Designing a minibinder against TusB

The target is the sulfurtransferase complex subunit TusB, from Gammaproteobacteria.

Target sequence: MVLHHLYGQQQLADCLALVGANDTLLIMDAGLLEVAGDALSALPCAVMLLNDTEFYGTDHSGPPVIDTSGWLELVCQHPHSMSWT

Starting binder sequence: NRIELLAKRKNLIVIDFDEDSVSITIFDDGNVYSYYLNLDPSLEELEEFIEEIEEQIETFDEDIKKVLLRHLKIIREVVLWKIKKRKEKAKKSQ

Every structure and binding outcome here comes from computation, not from experiment.

1. In the starting binder, Ile13 makes a backbone hydrogen bond with target Ser83, and helical Val78 rests against target Val75 and Cys76. Verdict on I13L/V78A? Result: Predicted beneficial. Leu13 keeps the bond and adds packing against Ser83, while Ala78 only grazes the target. The smaller alanine may let its helix settle closer, though either substitution could be responsible. This mutant becomes the template, the design we build on.

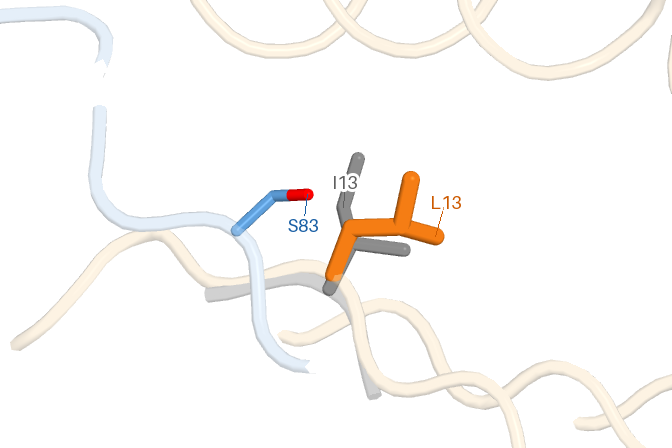
I13L beside target Ser83, with the old side chain gray, the new one orange and target residues blue. Dashes in these pictures mark polar contacts in a single prediction; a bond that most other predictions lack is treated as absent in the text.

2. Binder Phe17 lies against target Val75 and Pro79, and binder Arg70 forms a salt bridge with target Asp52. Gain, loss or no change from F17E/R70A? Result: A predicted loss. Glu17 holds Pro79 but gives up Val75, and Ala70 cannot form the bridge. Either missing contact could matter. The template stays.

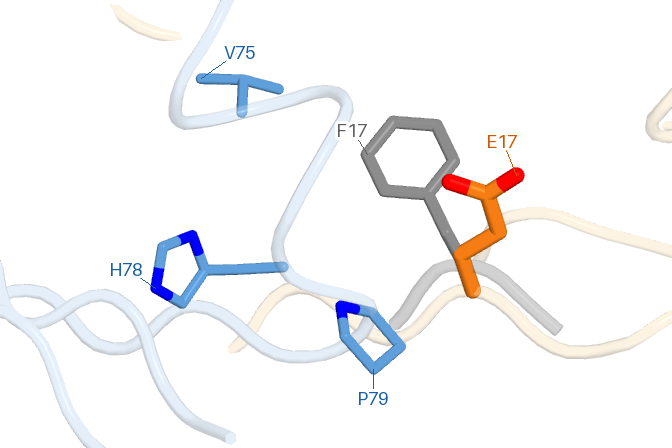
F17E with target Val75, His78 and Pro79.

3. The binder's strand pairs with target Ser81 through Ile15, while its helix sets Ile74 against target Trp71, Leu72 and Val75. Could I15Q/I74W weaken the interaction? Result: Yes, it is predicted to weaken it greatly. No reliable bound arrangement emerges. Tryptophan may be too bulky for this patch, or glutamine too polar for the strand position.

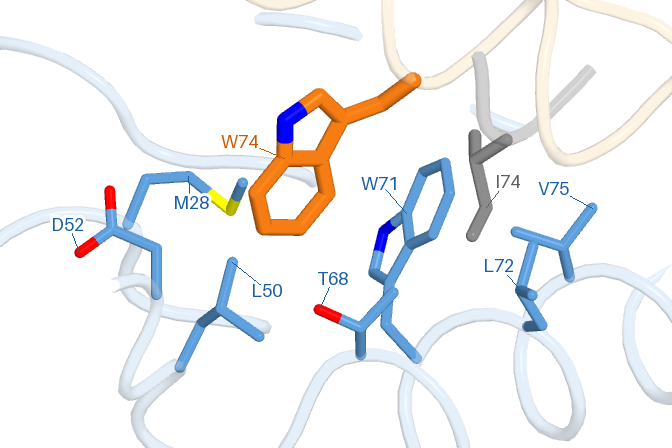
I74W among target residues including Trp71, Leu72 and Val75.

4. Take the same binder isoleucines, at target Ser81 and the patch around target Trp71. Verdict on I15V/I74V? Result: Neutral in the model. Val15 keeps the backbone bond but loses its packing, and Val74 reaches the same partners as before. Slightly smaller branched hydrophobes seem tolerated, but the template is unchanged.

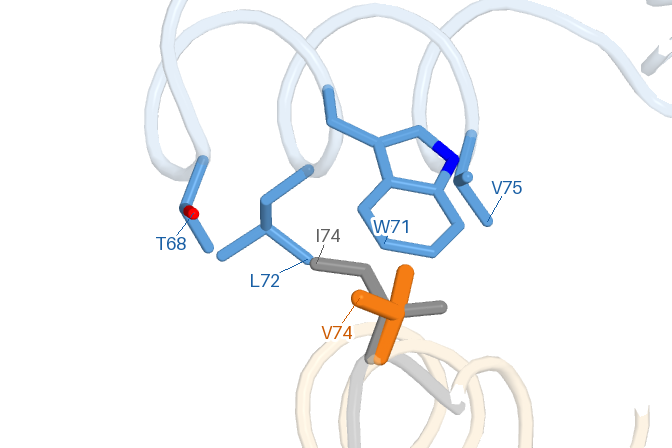
I74V with target Thr68, Trp71, Leu72 and Val75.

5. In a binder loop, Lys10 touches target Gln11 and pairs with target Asp14, while Asn11 makes backbone bonds to target Gln11 and Thr85. Binder Ile74 occupies its hydrophobic patch. Gain, loss or no change from K10H/N11H/I74V? Result: A computed loss. His10 trades the salt bridge for hydrogen bonds; His11 and Val74 preserve their contacts. Since Val74 is tolerated in mutant 4, the histidines are the likelier cause.

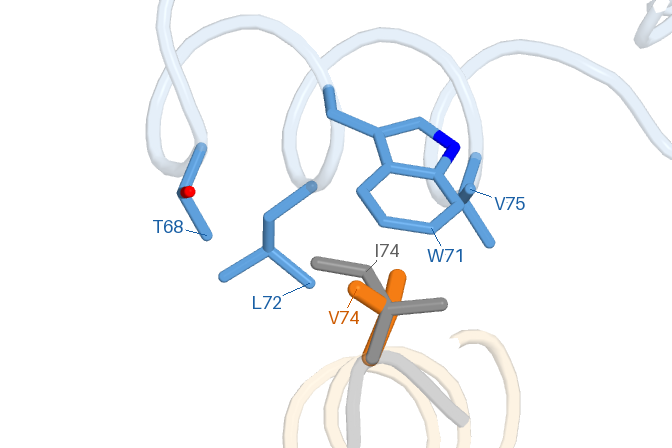
I74V facing target Trp71, Leu72 and Val75.

6. Binder Ala78 sits in a helix, just brushing target Leu72, Val75 and Cys76. Could A78P weaken the interaction? Result: Yes, the predicted weakening is severe. The binder can no longer be placed with confidence. Proline lacks the backbone hydrogen a helix needs, so it probably distorts this binding surface.

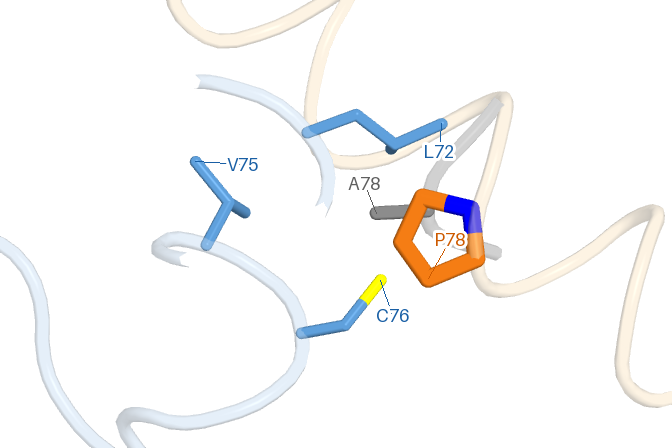
A78P laid onto the template's pose, near target Leu72, Val75 and Cys76.

7. On that helix, binder His71 touches target His5, Tyr7 and Trp71 and hydrogen-bonds to target Tyr7 and Ser83. Verdict on H71D? Result: Beneficial, by prediction. Asp71 retains both bonds and the Tyr7 packing, while binder Leu68 and Lys82 gain packing against target Thr85 and Cys76, respectively. A compact carboxylate may suit the two target hydroxyls. This becomes the template.

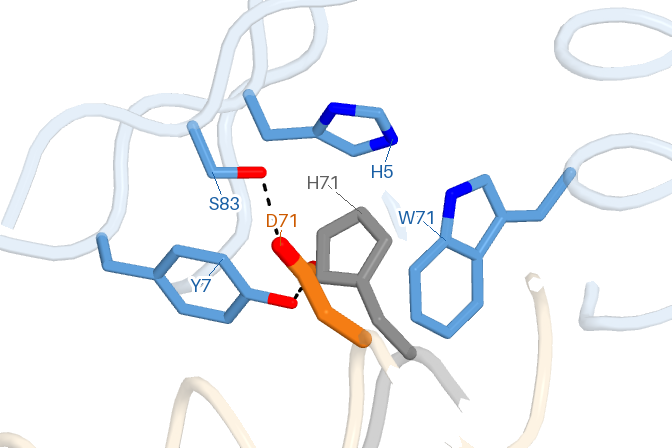
H71D with target His5, Tyr7, Trp71 and Ser83.

8. Binder Ile64 touches target Thr85; further along the helix, Lys82 lies against target Cys76 and bonds to its backbone. Gain, loss or no change from I64M/K82N? Result: A modelled loss. Met64 finds no steady partner, Asn82 scarcely reaches Cys76, and binder Leu68 leaves Thr85. The helix seems to loosen at both ends of its contact surface.

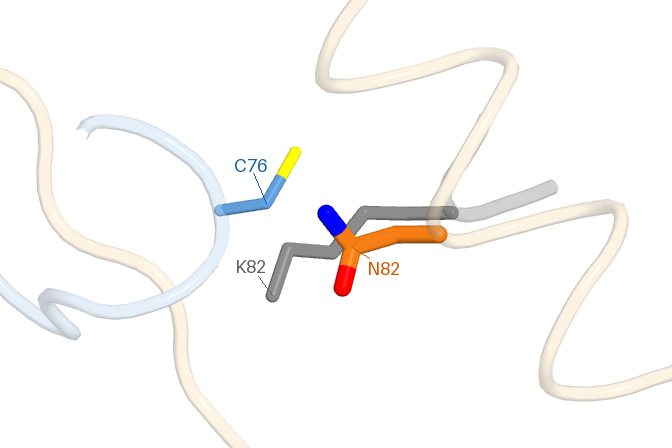
K82N beside target Cys76.

9. In the binder's first helix, Arg2 touches target Leu18 and Leu5 has no steady partner; neither does Ser93, near the binder's far end. Could R2L/L5I/S93N weaken the interaction? Result: Unlikely; it is predicted to strengthen it. Leu2 and Ile5 both meet Leu18, while Asn93 stays free. Hydrophobic cover of Leu18 may explain the gain, even though binder Leu6 leaves it and binder Lys10 loses its salt bridge. All three substitutions enter the template.

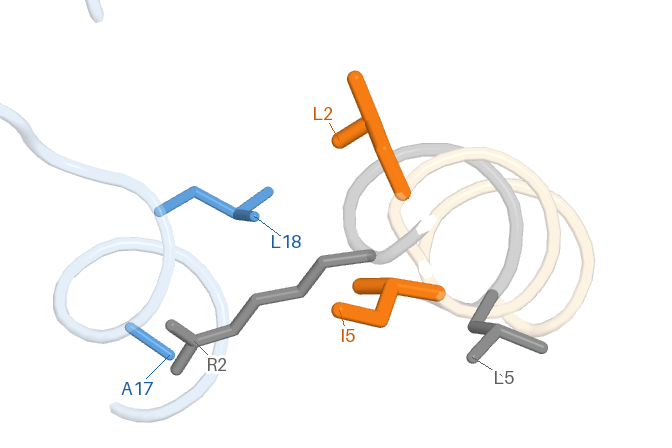
R2L and L5I with target Ala17 and Leu18.

10. Binder Ile15 pairs with target Ser81, and binder Asp71 bonds to target Tyr7 and Ser83. Verdict on I15H/D71Y? Result: Predicted to be strongly detrimental. His15 keeps the strand contacts, but Tyr71 loses both bonds and only skims target Trp71 and Val75. The large ring probably fits this polar site poorly, though His15 may contribute.

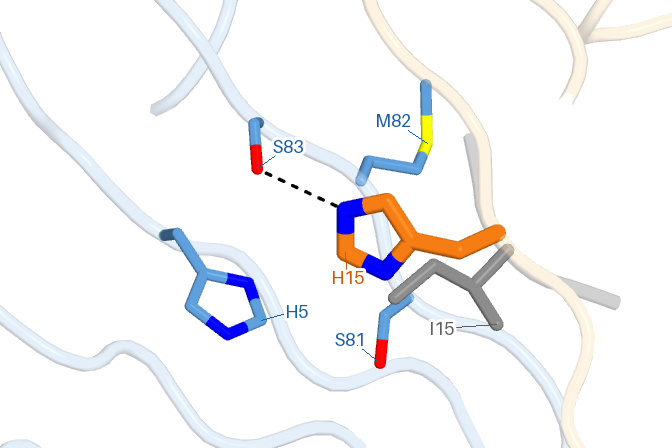
I15H with target His5, Ser81, Met82 and Ser83.

11. Leu12 on the binder's strand touches target Trp84, and Leu68 on its helix touches target Thr85. Gain, loss or no change from L12M/L68F? Result: A predicted gain. Met12 spans target Met82 and Trp84, Phe68 keeps Thr85, and binder Asn11 regains its backbone bonds. The pair plausibly fills the space around the target's last strand better, and both join the template.

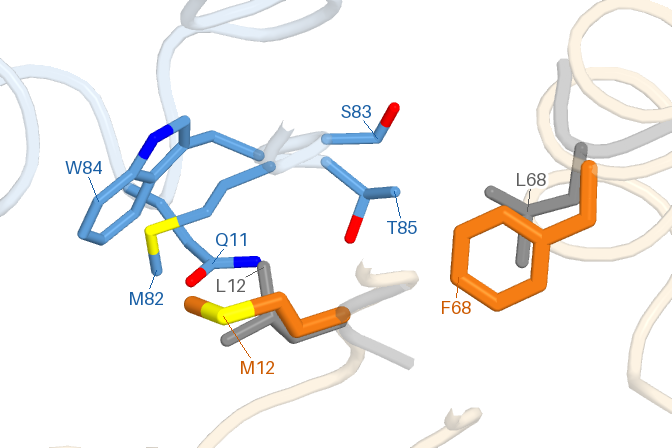
L12M and L68F with target Gln11, Met82, Ser83, Trp84 and Thr85.

12. Binder Phe17 covers target Val75 and Pro79, while binder Ile74 covers target Trp71, Leu72 and Val75. Could F17M/I74G weaken the interaction? Result: Yes, a large drop is expected. The model gives no trustworthy complex. Glycine removes a hydrophobic side chain and tends to destabilize helices, a likely cause, although losing the aromatic ring may also count.

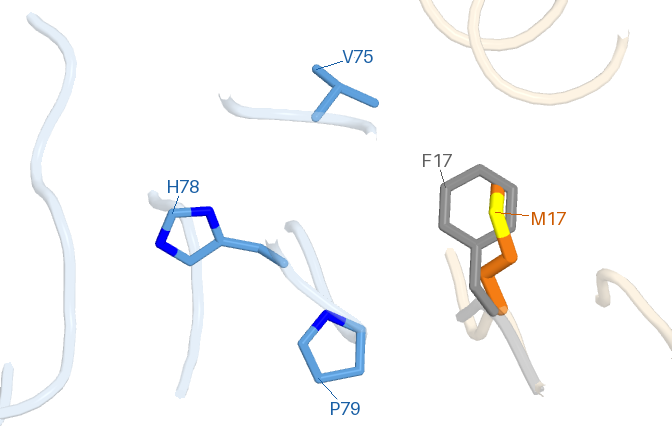
F17M laid onto the template's pose, near target Val75, His78 and Pro79.

13. Binder Asn11 bonds to target Gln11 and Thr85, binder Arg70 leans on target Trp71, and binder Asp71 links target Tyr7 and Ser83. Verdict on N11F/R70V/D71S? Result: Detrimental in the model. Val70 still meets Trp71, but Phe11 loses Gln11 and Ser71 loses Ser83. The thinner hydrogen bonding is a plausible reason.

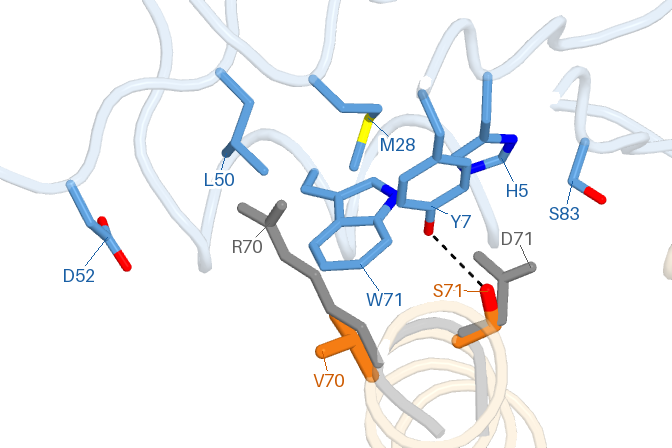
D71S and R70V among target residues including Tyr7, Trp71 and Ser83.

14. Binder Leu43 has no steady target contact, binder Asp71 bonds to target Tyr7 and Ser83, and binder Glu77 touches target Leu72. Gain, loss or no change from L43E/D71H/E77K? Result: Essentially no predicted change, so the template stays. Glu43 remains free, Lys77 keeps Leu72, and His71 holds Tyr7 and adds target His5 but loses Ser83. Given mutant 7, something may offset the return to histidine; the contacts do not establish what.

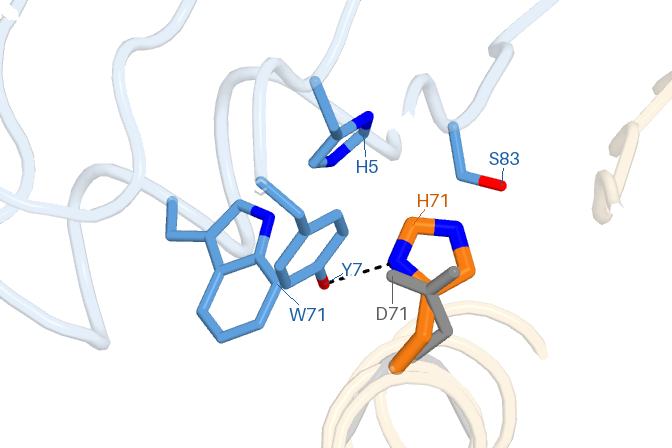
D71H with target His5, Tyr7, Trp71 and Ser83.

15. Binder Asn11 bonds to target Gln11 and Thr85, binder Asp16 bonds to target His80, and binder Phe68 rests on Thr85. Could N11R/D16E/F68M weaken the interaction? Result: Yes, weaker binding is predicted. Arg11 and Glu16 preserve the bonds, but Met68 and binder Ile64 both lose Thr85. That lost packing is the likeliest explanation.

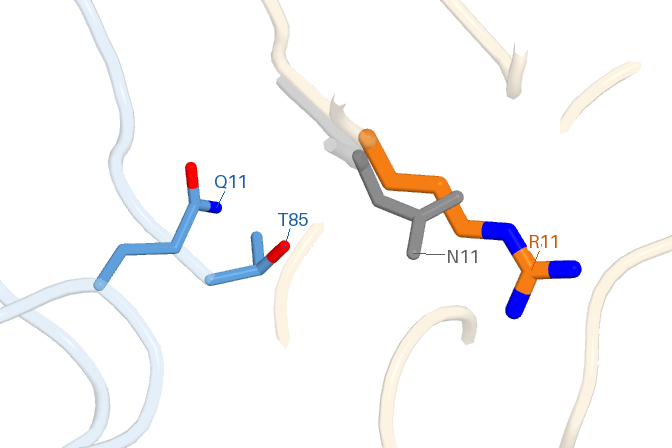
N11R with target Gln11 and Thr85.

16. Binder Leu13 pairs with the backbone of target Ser83, and binder Asp71 bonds to that serine and target Tyr7. Verdict on L13R/D71E? Result: Computed to be detrimental. These bonds survive, but Glu71 loses the Tyr7 packing, and binder Asn11, Phe17 and Ile64 shed contacts. The longer acid may nudge the binder outward, although Arg13 could also be responsible.

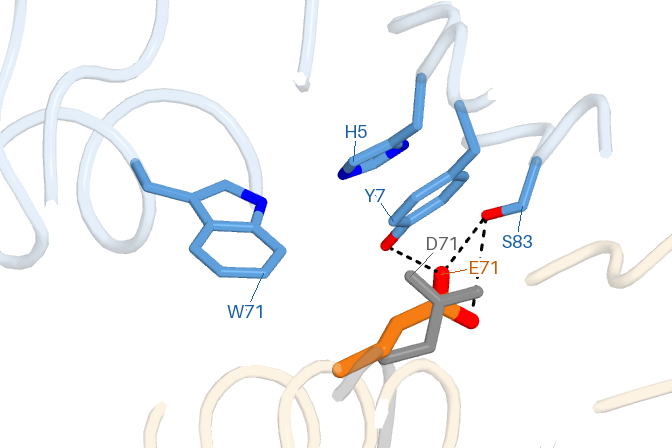
D71E with target His5, Tyr7, Trp71 and Ser83.

17. Binder Phe17 contacts target Val75 and Pro79, and binder Glu77 reaches target Leu72. Gain, loss or no change from F17E/E77D? Result: An expected loss. Glu17 again gives up Val75, and the shorter Asp77 hardly reaches Leu72. Together with mutant 2, this suggests that binder position 17 prefers a hydrophobic side chain, though neither mutant isolates it.

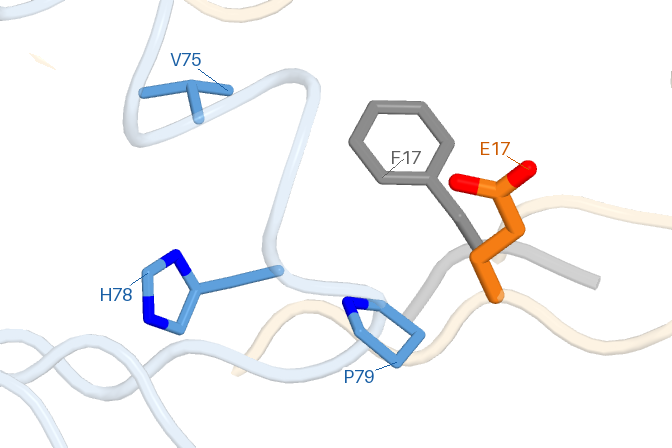
F17E beside target Val75, His78 and Pro79.

18. Binder Asp16 bonds to target His80, and binder Arg70 lies against target Trp71. Could D16N/R70K weaken the interaction? Result: Unlikely; it is predicted to stay similar. Asn16 keeps the bond, while Lys70 keeps Trp71 and adds a salt bridge to target Asp52. The bridge may barely repay the cost of shedding water. The template stays.

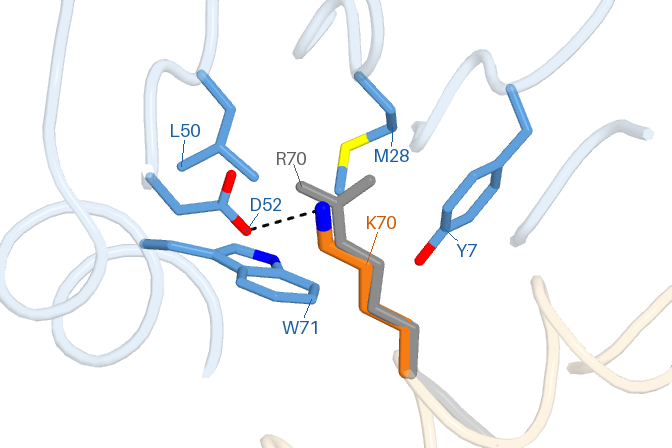
R70K among target residues including Asp52 and Trp71.

The best design overall is mutant 11, which carries R2L/L5I/L12M/I13L/L68F/H71D/V78A/S93N and is predicted to bind far better than the start.

Final binder sequence: NLIEILAKRKNMLVIDFDEDSVSITIFDDGNVYSYYLNLDPSLEELEEFIEEIEEQIETFDEDIKKVFLRDLKIIREAVLWKIKKRKEKAKKNQ

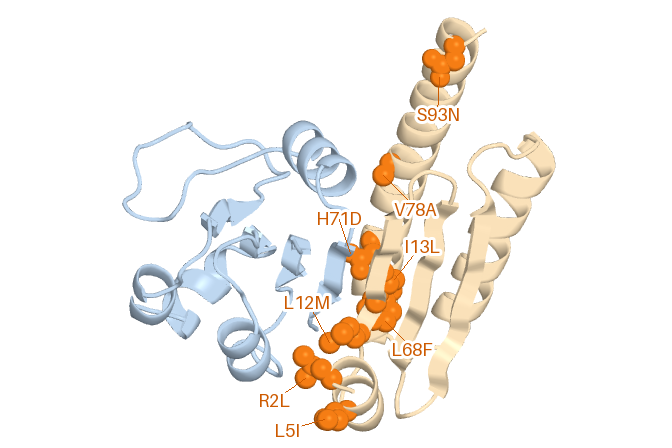
The final complex, with the target pale blue, the binder pale orange and side chains that differ from the start as orange spheres.

So what does TusB want from a binder? The predictions favor a strand whose positions 13, 15 and 17 pair with the backbone of target Ser83, Ser81 and Pro79. They favor hydrophobic side chains along it, including Met12 against target Met82 and Trp84, and Phe17 against target Val75. Aliphatic residues at binder positions 2 and 5 appear to suit target Leu18.

On the binder's long helix, they favor Asp71 for bonding to target Tyr7 and Ser83, isoleucine or valine at 74, Ile64 and Phe68 against target Thr85, and Lys82 reaching target Cys76. They argue against proline at binder position 78. Less directly, since these come in combinations, they also disfavor glycine or tryptophan at 74, tyrosine at 71, polar residues at 15 and glutamate at 17.